Target: Dephospho-CoA kinase/protein folding accessory domain-containing protein.

Target sequence: MDLGVTRGEVVLSEYQESWVKEFDKVKEEILSVTSLSPDNIQHIGSTSIQGLMAKPVIDIAIGVDDYEDMDENFYKSLSGIGIYRLRVERDDEIVLAKFKDNQFQVHTHFIHLVDKNGAKWNELIKFRDYLRKNEDAKLEYMTLKKSLSSLYAEDRAKYTDSKEAFVKSIINKR

Starting nanobody binder, numbered sequentially along the chain: QVQLVETGGGLVQPGGSLRLSCTASGFSVSYYPSTWYRQAPGKQRELVAVIIFVDGRINYTDSVRGRFTISRDNTKNMVYLQMNSLKPEDTAVYYCNVLTDDSWGQGTQVTVSS

Structure prediction before any mutation:
């Protein structure tokens, strides 16, 4: 129903068709304030996979030529539509987020700024595309997420870390 | 090393003033919204003030509007909270944050007591 997960919590939602509409809305907002083209912006993660239970948080990839070389005006433009750079250390990406309100406690979107066609971009797209085409893998992932969400309901970091082996196994297929 | 260090807290009488400072090292505050939060004993941490550096928007929670002022000095890589007309209900540990998912500093204690 509603987008958003409180910081530190794990809540799973049944698939919502409105997640694709929300991605499309934010994609258009990003295009309207940047010089990016439509193929620079991709819906990724579990909310991009029809029928897959997911945390109600939209993951978006933005692919650019050099993710570390974006200028201040790029970030200023994104902050104008409520997308703020997060202070987190990540390999091969900068993470930004949109929040439910001005309390900054409930993430509604994560934006992954990466090199287009680089390793991270390819991993994100491969994960999405494989699960879109492979029902058995999608069901396996859903089962794993249900188990981990019960086990780590209040520890989002451990929930995310514990899924990593499955994610890597998908990325390494084909 | 990345650090946020809050200072400037203390004991003050009702009606008094304090200026809190947040010193950032290892990164520039210019890339992120800067916030102050507070947590009173037995209560949840609450937002006090935010400055969105990129467009300069400033918001305050209603209970401090008109009494507190958030500001920033990019040259010193510091964020400030000027607190005037302090009340006993302002007693809390105050934290600065730059919208990270998982880290808070030690905070600085503000105690407003007659």
């Amino acid at each position: 129903m509603d987008l958003g997960v409180t910081r530190g919590e794990v809540v799973l939602s049944e698939y919502q068709e409105s997640w694709v509409k929300e991605f499309d809305k934010v994609k258009e907002e990003i295009l309207s304030v940047t010089s990016l083209s439509p193929d620079n912006i991709q819906h990724i993660g579990s909310t991009s996979i029809q029928g897959l239970m997911a945390k109600p948080v939209i993951d978006i990839a933005i692919g650019v030529d050099d993710y570390e070389d974006m200028d201040e005006n790029f970030y200023k433009s994104l902050s104008g539509i409520g997308i703020y750079r997060l202070r987190v250390e990540r390999d091969d990406e900068i993470v930004l987020a949109k929040f439910k309100d001005n309390q900054f406690q409930v993430h509604t979107h994560f934006i992954h700024l990466v090199d287009k066609n680089g390793a991270k971009w390819n991993e994100l797209i491969k994960f999405r595309d494989y699960l879109r085409k492979n029902e058995d893998a999608k069901l396996e992932y859903m089962t794993l997420k249900k188990s981990l969400s019960s086990l780590y309901a209040e520890d989002r970091a451990k929930y995310t870390d514990s899924k990593e082996a499955f994610v890597k196994s998908i990325i390494n297929k084909r | 090393q990345v650090q946020l260090v809050e200072t400037g807290g203390g004991l003050v009488q009702p009606g008094g003033s304090l200026r809190l400072s947040c010193t950032a090292s290892g990164f520039s505050v210019s890339y992120y919204p800067s916030t102050w939060y507070r947590q009173a004993p037995g209560k949840q941490r609450e937002l006090v003030a935010v400055i969105i550096f990129v467009d300069g928007r400033i918001n305050y929670t209603d209970s401090v509007r008109g009494r507190f002022t958030i500001s920033r000095d990019n040259t010193k890589n510091m964020v400030y909270l000027q607190m005037n007309s302090l009340k006993p209900e302002d007693t809390a540990v105050y934290y600065c944050n730059v919208l990270t998912d998982d880290s808070w500093g030690q905070g600085t204690q503000v105690t407003v007591s007659s």

None of these binders has been made or tested, so every structure and binding effect is a prediction.

## Design 1

Q: Does changing the binder's Tyr32 to Lys and Val98 to Thr improve predicted binding?

A: No, it makes predicted binding far worse, and the starting design remains the current lead. Tyr32 in CDR1 lies against target Arg85, Leu86 and Arg87, while Val98 in CDR3 also meets Arg87. The variant has no reliable pose, perhaps because the arginines repel lysine, though either substitution could be responsible.

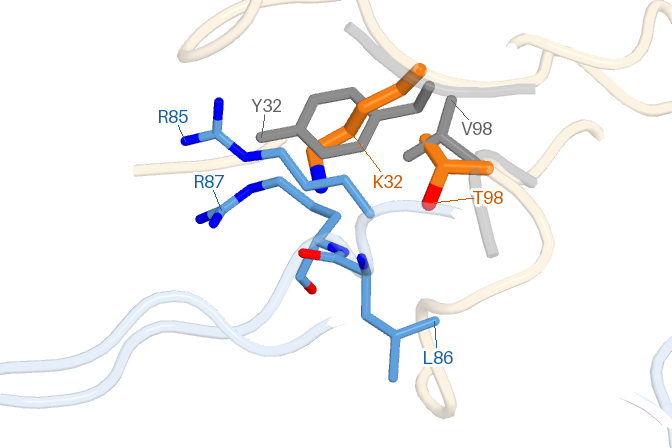
Tyr32 to Lys and Val98 to Thr are overlaid on the earlier pose, with old side chains gray, new ones orange, and target Arg85, Leu86 and Arg87 blue. The close-ups each come from a single predicted structure, whose polar contacts are dashed; the text goes by what most predictions agree on, which may be fewer bonds.

## Design 2

Q: Is predicted binding preserved, improved or reduced following Tyr31 to Ser and Ile52 to Glu?

A: Reduced. Tyr31 only grazes target Arg85, whereas Ile52 in CDR2 rests on target Tyr84. The new contacts are uncertain, but placing a charge in that nonpolar contact is plausibly costly.

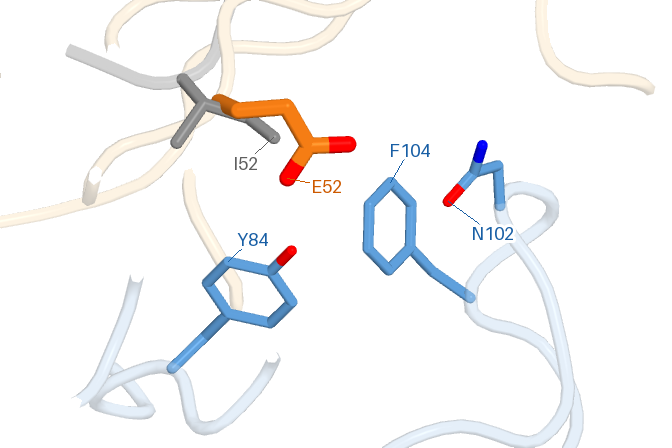
Ile52 to Glu is overlaid on the earlier pose near target Tyr84, Asn102 and Phe104.

## Design 3

Q: Is the Ile52 to Leu variant predicted to bind more strongly or weakly than the current lead?

A: More weakly, and it cannot be placed with confidence. Leucine matches isoleucine in size and hydrophobicity but branches differently, suggesting that the fit against target Tyr84 depends on shape.

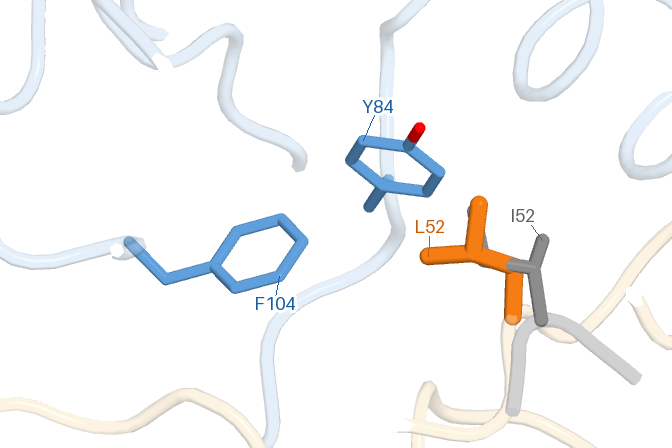
Ile52 to Leu appears beside target Tyr84 and Phe104.

## Design 4

Q: Compared with the current lead, does the Leu99 to Ser version have improved predicted binding?

A: No, it declines. Leu99 in CDR3 nestles among target Tyr84, Phe99 and Phe104. Small, polar serine probably cannot fill this aromatic patch, and no dependable pose emerges.

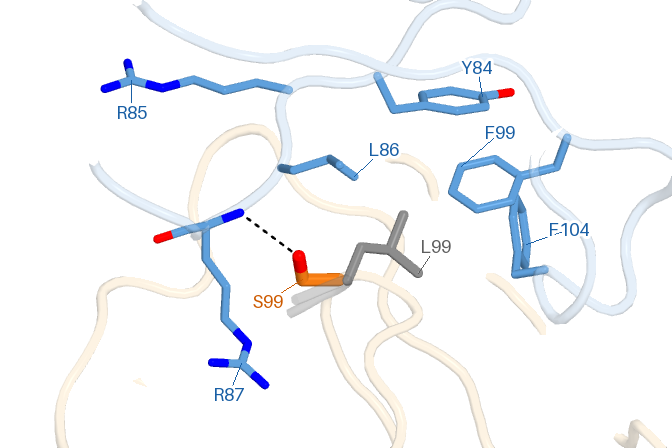
Leu99 to Ser is shown with target Tyr84, Phe99 and Phe104.

## Design 5

Q: Are Ile52 to Trp and Val54 to Gln expected to make the binder stick better?

A: No, modelled binding gets worse. In the current lead, these CDR2 residues touch target Tyr84 and Lys76, respectively. Tryptophan may be too bulky for the space isoleucine fills, but the variant's placement is unclear and glutamine may contribute.

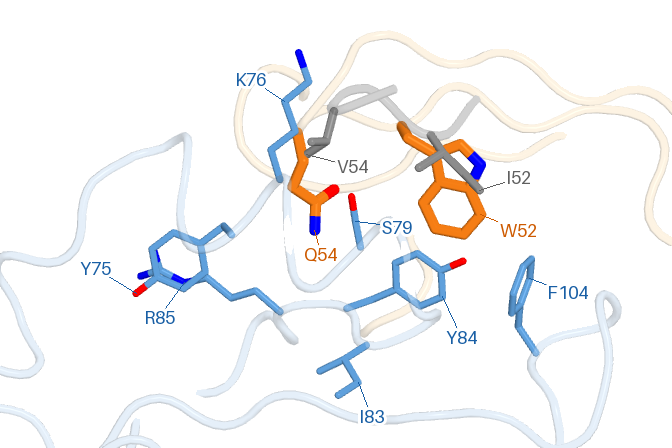
Ile52 to Trp and Val54 to Gln appear with target Lys76, Tyr84 and Phe104.

## Design 6

Q: Do Tyr31 to Gln and Val54 to Leu preserve, improve or reduce computed binding?

A: They roughly preserve it, and neither is kept. Leu54 leans on target Lys76 as valine does, while Gln31 gives up a faint touch on target Arg85. The ring at binder position 31 seems dispensable in this pose.

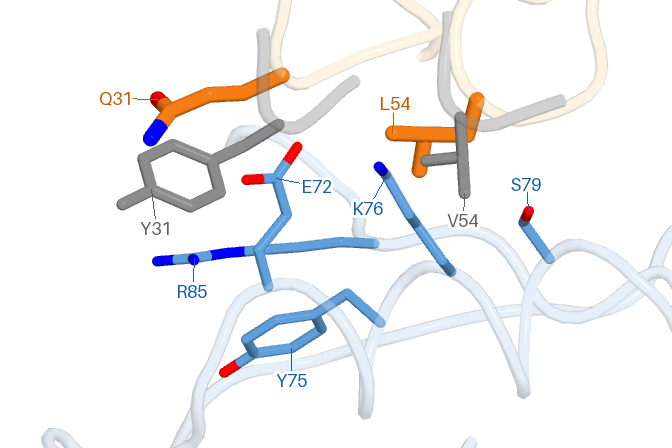
Tyr31 to Gln and Val54 to Leu are shown with target Glu72, Lys76 and Arg85.

## Design 7

Q: With Tyr32 to Leu and Thr35 to Met, is the binder predicted to be stronger or weaker?

A: Weaker, with no trustworthy pose. Thr35 in CDR1 hardly reaches target Phe104, while Tyr32 spans target Arg85 through Arg87. Aromatic rings can stack against arginine, so losing tyrosine may matter, although the larger methionine could also interfere.

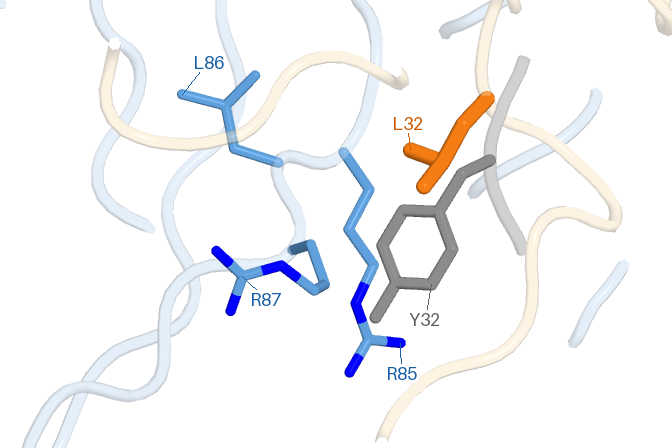
Tyr32 to Leu appears beside target Arg85, Leu86 and Arg87.

## Design 8

Q: Does the version with Tyr31 to Phe and Asn59 to Met improve on the current lead?

A: No, predicted binding is on a par, so the current lead stays. Phe31 loses tyrosine's slight contact with target Arg85, and Met59 in CDR2 meets target Asn102 more fully than asparagine does. Binder Leu99 also gains a backbone hydrogen bond with target Arg87, yet there is no clear net benefit.

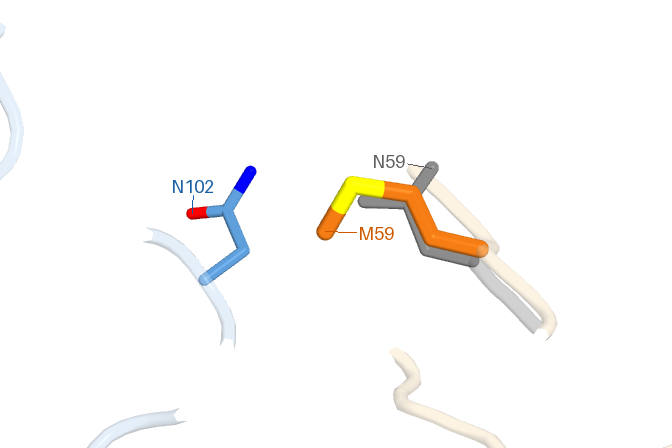
Asn59 to Met is shown next to target Asn102.

## Design 9

Q: Do Ser30 to Asn and Leu99 to Glu tighten modelled binding?

A: No, they weaken it and leave the pose unresolved. Ser30 in CDR1 has no consistent target contact, so the likelier cause is putting charged glutamate among the rings of target Tyr84, Phe99 and Phe104.

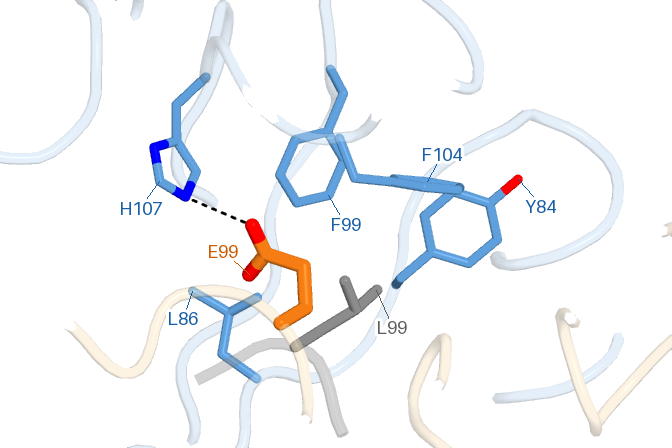
Leu99 to Glu appears with target Tyr84, Phe99 and Phe104.

## Design 10

Q: Is predicted binding preserved, improved or reduced after Phe27 to Leu and Asp101 to Ser?

A: Reduced. Phe27 in CDR1 lies against target Arg87. Asp101 in CDR3 forms a salt bridge with target Arg156, and its backbone hydrogen-bonds to target Arg7. Losing the ring, the charge or both may explain the decline, but the new contacts are uncertain.

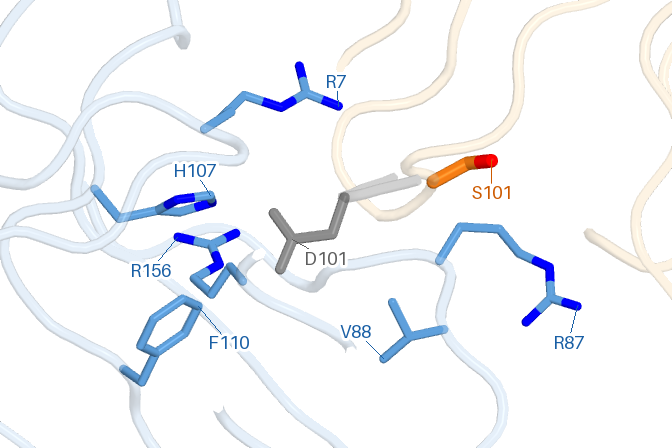
Asp101 to Ser is overlaid on the earlier pose near target Arg7, Arg87 and Arg156.

## Design 11

Q: Do Tyr32 to His and Asp101 to Glu give a stronger or weaker predicted binder?

A: Weaker, without a convincing pose, even though a ring and a negative charge remain. Histidine may cover less of target Arg85 through Arg87, or the longer glutamate may sit poorly against target Arg156.

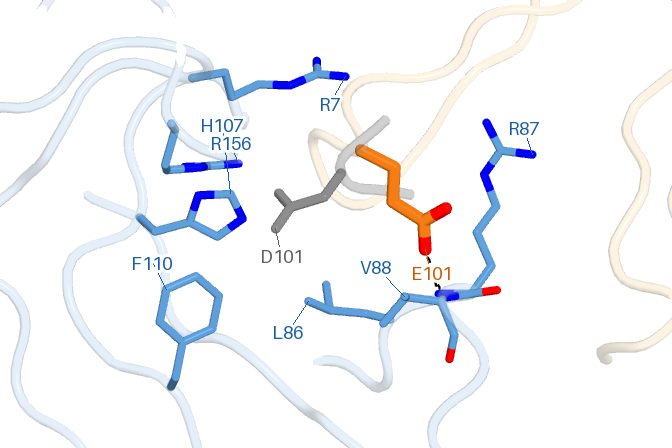
Asp101 to Glu is shown with target Arg7, Arg87 and Arg156.

## Design 12

Q: Compared with the current lead, does the Thr100 to Gly version have improved predicted binding?

A: Yes, it improves, and this becomes the current lead. Thr100 in CDR3 rests on target Arg87 and bonds through its backbone to target Arg7, whereas glycine only skims target Leu86, Arg87 and Val88. Binder Asp101 also loses its bond to Arg7, but binder Leu99 gains contact with target Leu86 and a backbone hydrogen bond with Arg87. Removing threonine's branch next to the backbone may let the loop settle better.

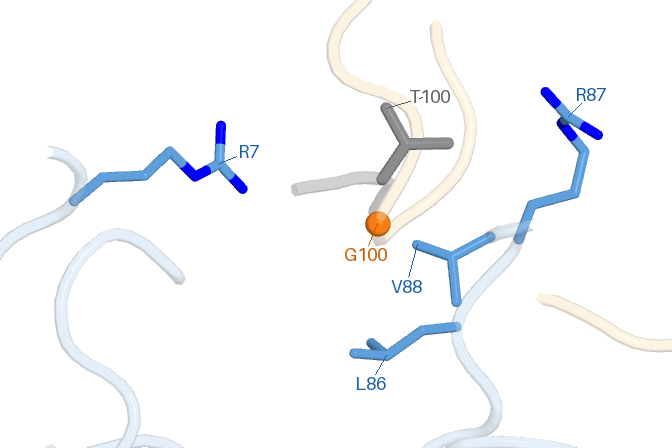
Thr100 to Gly appears with target Arg7, Leu86, Arg87 and Val88.

## Design 13

Q: Are Ser30 to Arg and Tyr31 to Phe expected to make the binder stick better?

A: Yes, predicted binding improves, and both carry forward. Unlike serine, Arg30 just reaches target Glu72, an opposite charge. Tyr31 by now lies against target Glu72 and Tyr75, and Phe31 keeps those contacts while adding target Arg85. Binder framework Leu47 also meets target Phe104. Charge attraction may help, but neither substitution is tried alone.

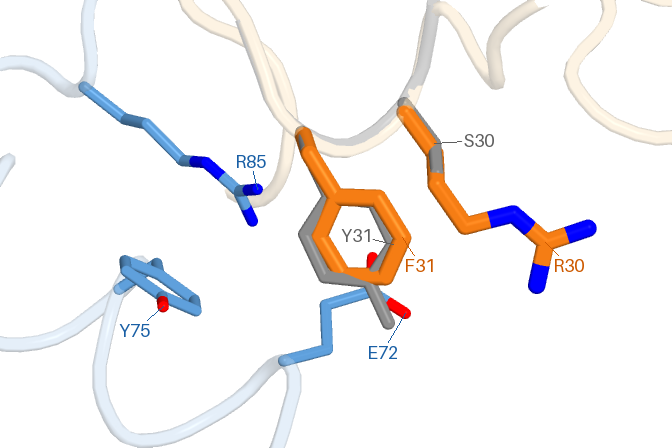
Ser30 to Arg and Tyr31 to Phe are shown with target Glu72, Tyr75 and Arg85.

## Design 14

Q: Is computed binding preserved, improved or reduced following Pro33 to Val and Ser34 to Leu?

A: Greatly improved, and both CDR1 substitutions join the current lead. Local contacts do not explain it: Val33 touches target Tyr84 as proline does, and position 34 still has no regular target partner. Elsewhere, binder Val54 gains contact with target Tyr75, and binder Asp55 meets target Lys76 and hydrogen-bonds to target Ser79, while binder Leu47 leaves target Phe104. The pair may reshape CDR1 and help seat the neighbouring CDR2.

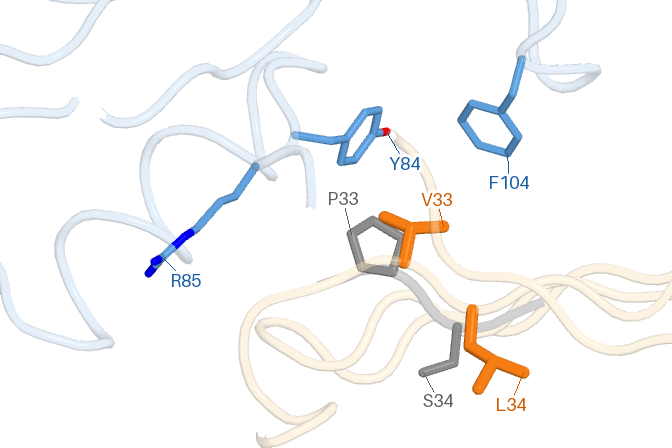
Pro33 to Val and Ser34 to Leu appear with target Tyr84, Arg85 and Phe104.

## Design 15

Q: With Phe31 to Trp and Leu99 to Ile, is the binder predicted to be stronger or weaker?

A: Neither, so the current lead stays. Trp31 retains contact with target Glu72 and Tyr75 and also reaches Arg85. Ile99 keeps the backbone bond to target Arg87 and the packing against target Phe99 and Phe104, adding Tyr84 and Leu86. These similar side chains appear to do much the same jobs.

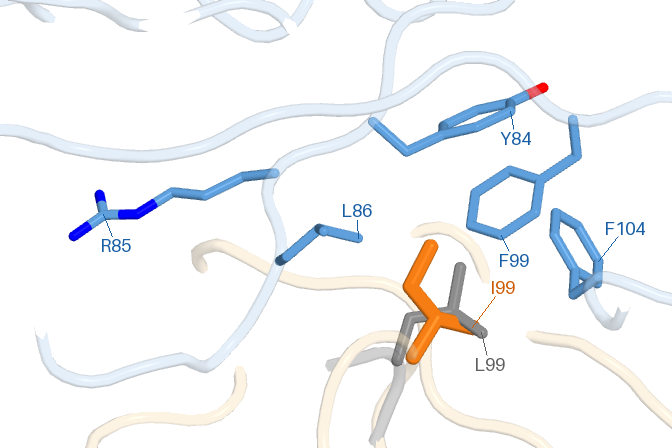
Leu99 to Ile is shown among target Tyr84, Leu86, Phe99 and Phe104.

## Design 16

Q: Does the version with Asp101 to Tyr and Asp102 to Glu improve on the current lead?

A: No, predicted binding is about level, and neither is kept. In the current lead, Asp101 and Asp102 form salt bridges with target Arg87 and Arg7, respectively. Tyr101 instead lies against Arg87, Glu102 scarcely reaches Arg7, and binder Tyr32 gains a hydrogen bond to Arg87. The new contacts may offset the lost charge pairs.

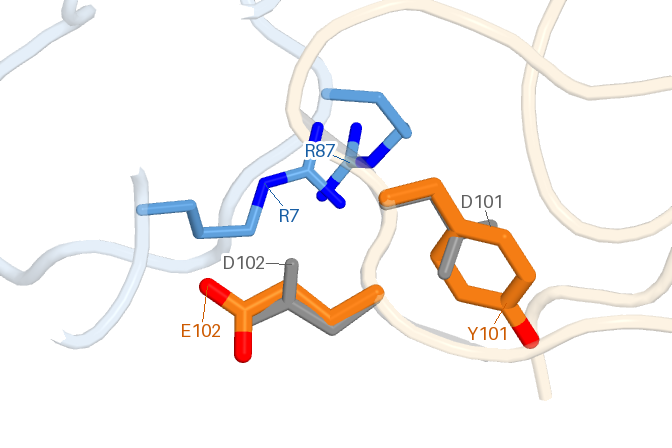
Asp101 to Tyr and Asp102 to Glu appear beside target Arg7 and Arg87.

## Design 17

Q: Do Arg30 to Lys and Gly100 to Trp tighten modelled binding?

A: No, it stays roughly where it is, and the current lead is unchanged. Lys30 preserves the salt bridge that Arg30 now makes with target Glu72. Where glycine makes only glancing contact, Trp100 presses against target Arg7, Leu86, Val88, His107 and Phe110, and its backbone bonds to Arg7. Binder Asp101 adds packing against target Arg87.

However, binder Tyr37, Leu47 and Asp55 lose their respective interactions with target Gln105, Gln103 and Lys76, which may cancel the gains. Tryptophan's tolerance suggests that smallness alone does not explain glycine's advantage over threonine.

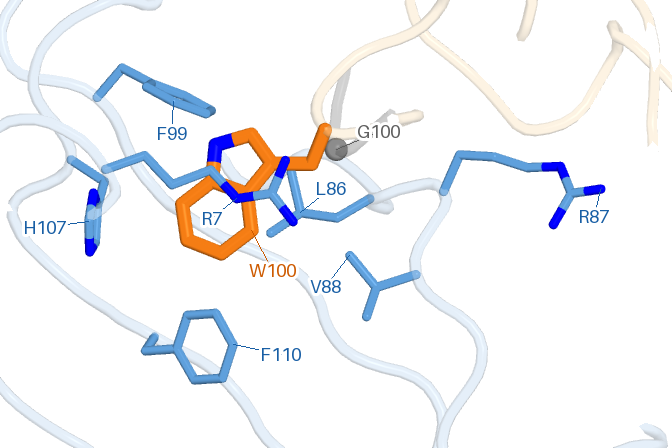
Gly100 to Trp is shown with target Arg7, Leu86, Val88, His107 and Phe110.

## Design 18

Q: Is predicted binding preserved, improved or reduced following Leu99 to Asn?

A: Reduced, so leucine stays. Asn99 hydrogen-bonds to the backbone of target Arg85 and touches target Leu86 and Phe99, but loses target Phe104 and the backbone bond with Arg87. Binder Asp101 regains its bond to target Arg7, while binder Phe31 and Asp55 lose packing against target Glu72 and Lys76, respectively. New hydrogen bonds apparently cannot replace a hydrophobic fit here.

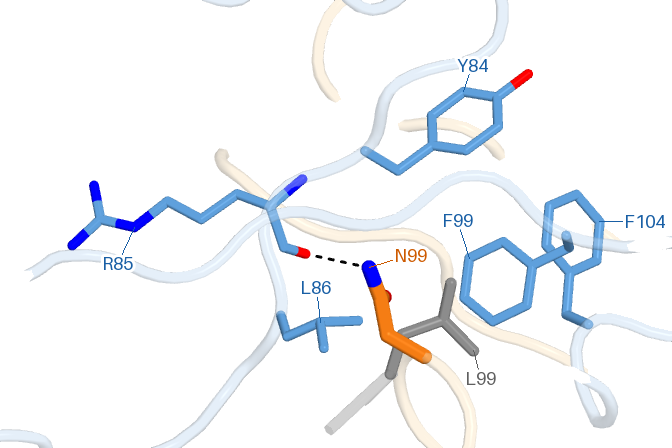
Leu99 to Asn appears with target Arg85, Leu86, Phe99 and Phe104.

## What the predictions favor

The best overall is design 14, predicted to bind far better than the start, with a confidently modelled interface. It carries Ser30 to Arg, Tyr31 to Phe, Pro33 to Val, Ser34 to Leu and Thr100 to Gly.

Final sequence: QVQLVETGGGLVQPGGSLRLSCTASGFSVRFYVLTWYRQAPGKQRELVAVIIFVDGRINYTDSVRGRFTISRDNTKNMVYLQMNSLKPEDTAVYYCNVLGDDSWGQGTQVTVSS

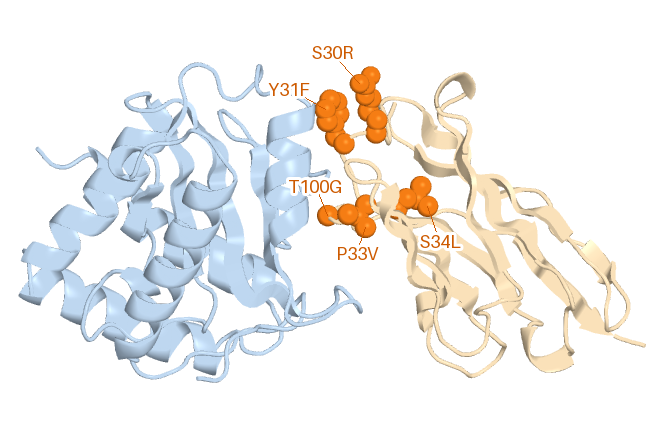
The final complex shows the target in pale blue and the binder in pale orange, with side chains that differ from the start as orange spheres.

The predictions favor hydrophobic side chains against the target's aromatic patch of Tyr84, Phe99 and Phe104: leucine or isoleucine at binder position 99, and isoleucine at 52. They also favor keeping binder Tyr32 and Phe27 against target Arg87, although these are only ever changed alongside other residues.

In the binder's loops, Val33 with Leu34 gives the largest predicted gain, and glycine is preferred to threonine at 100. A positive residue at 30 and an aromatic one at 31 suit target Glu72 and Tyr75. Binder Asp101 and Asp102 complement the target's arginines, though their salt bridges appear replaceable.

The predictions argue against polar or charged residues at binder position 99, reshaping Ile52, and replacing Tyr32. They also caution against choosing a substitution simply because it adds contacts, since several such designs leave computed binding about the same.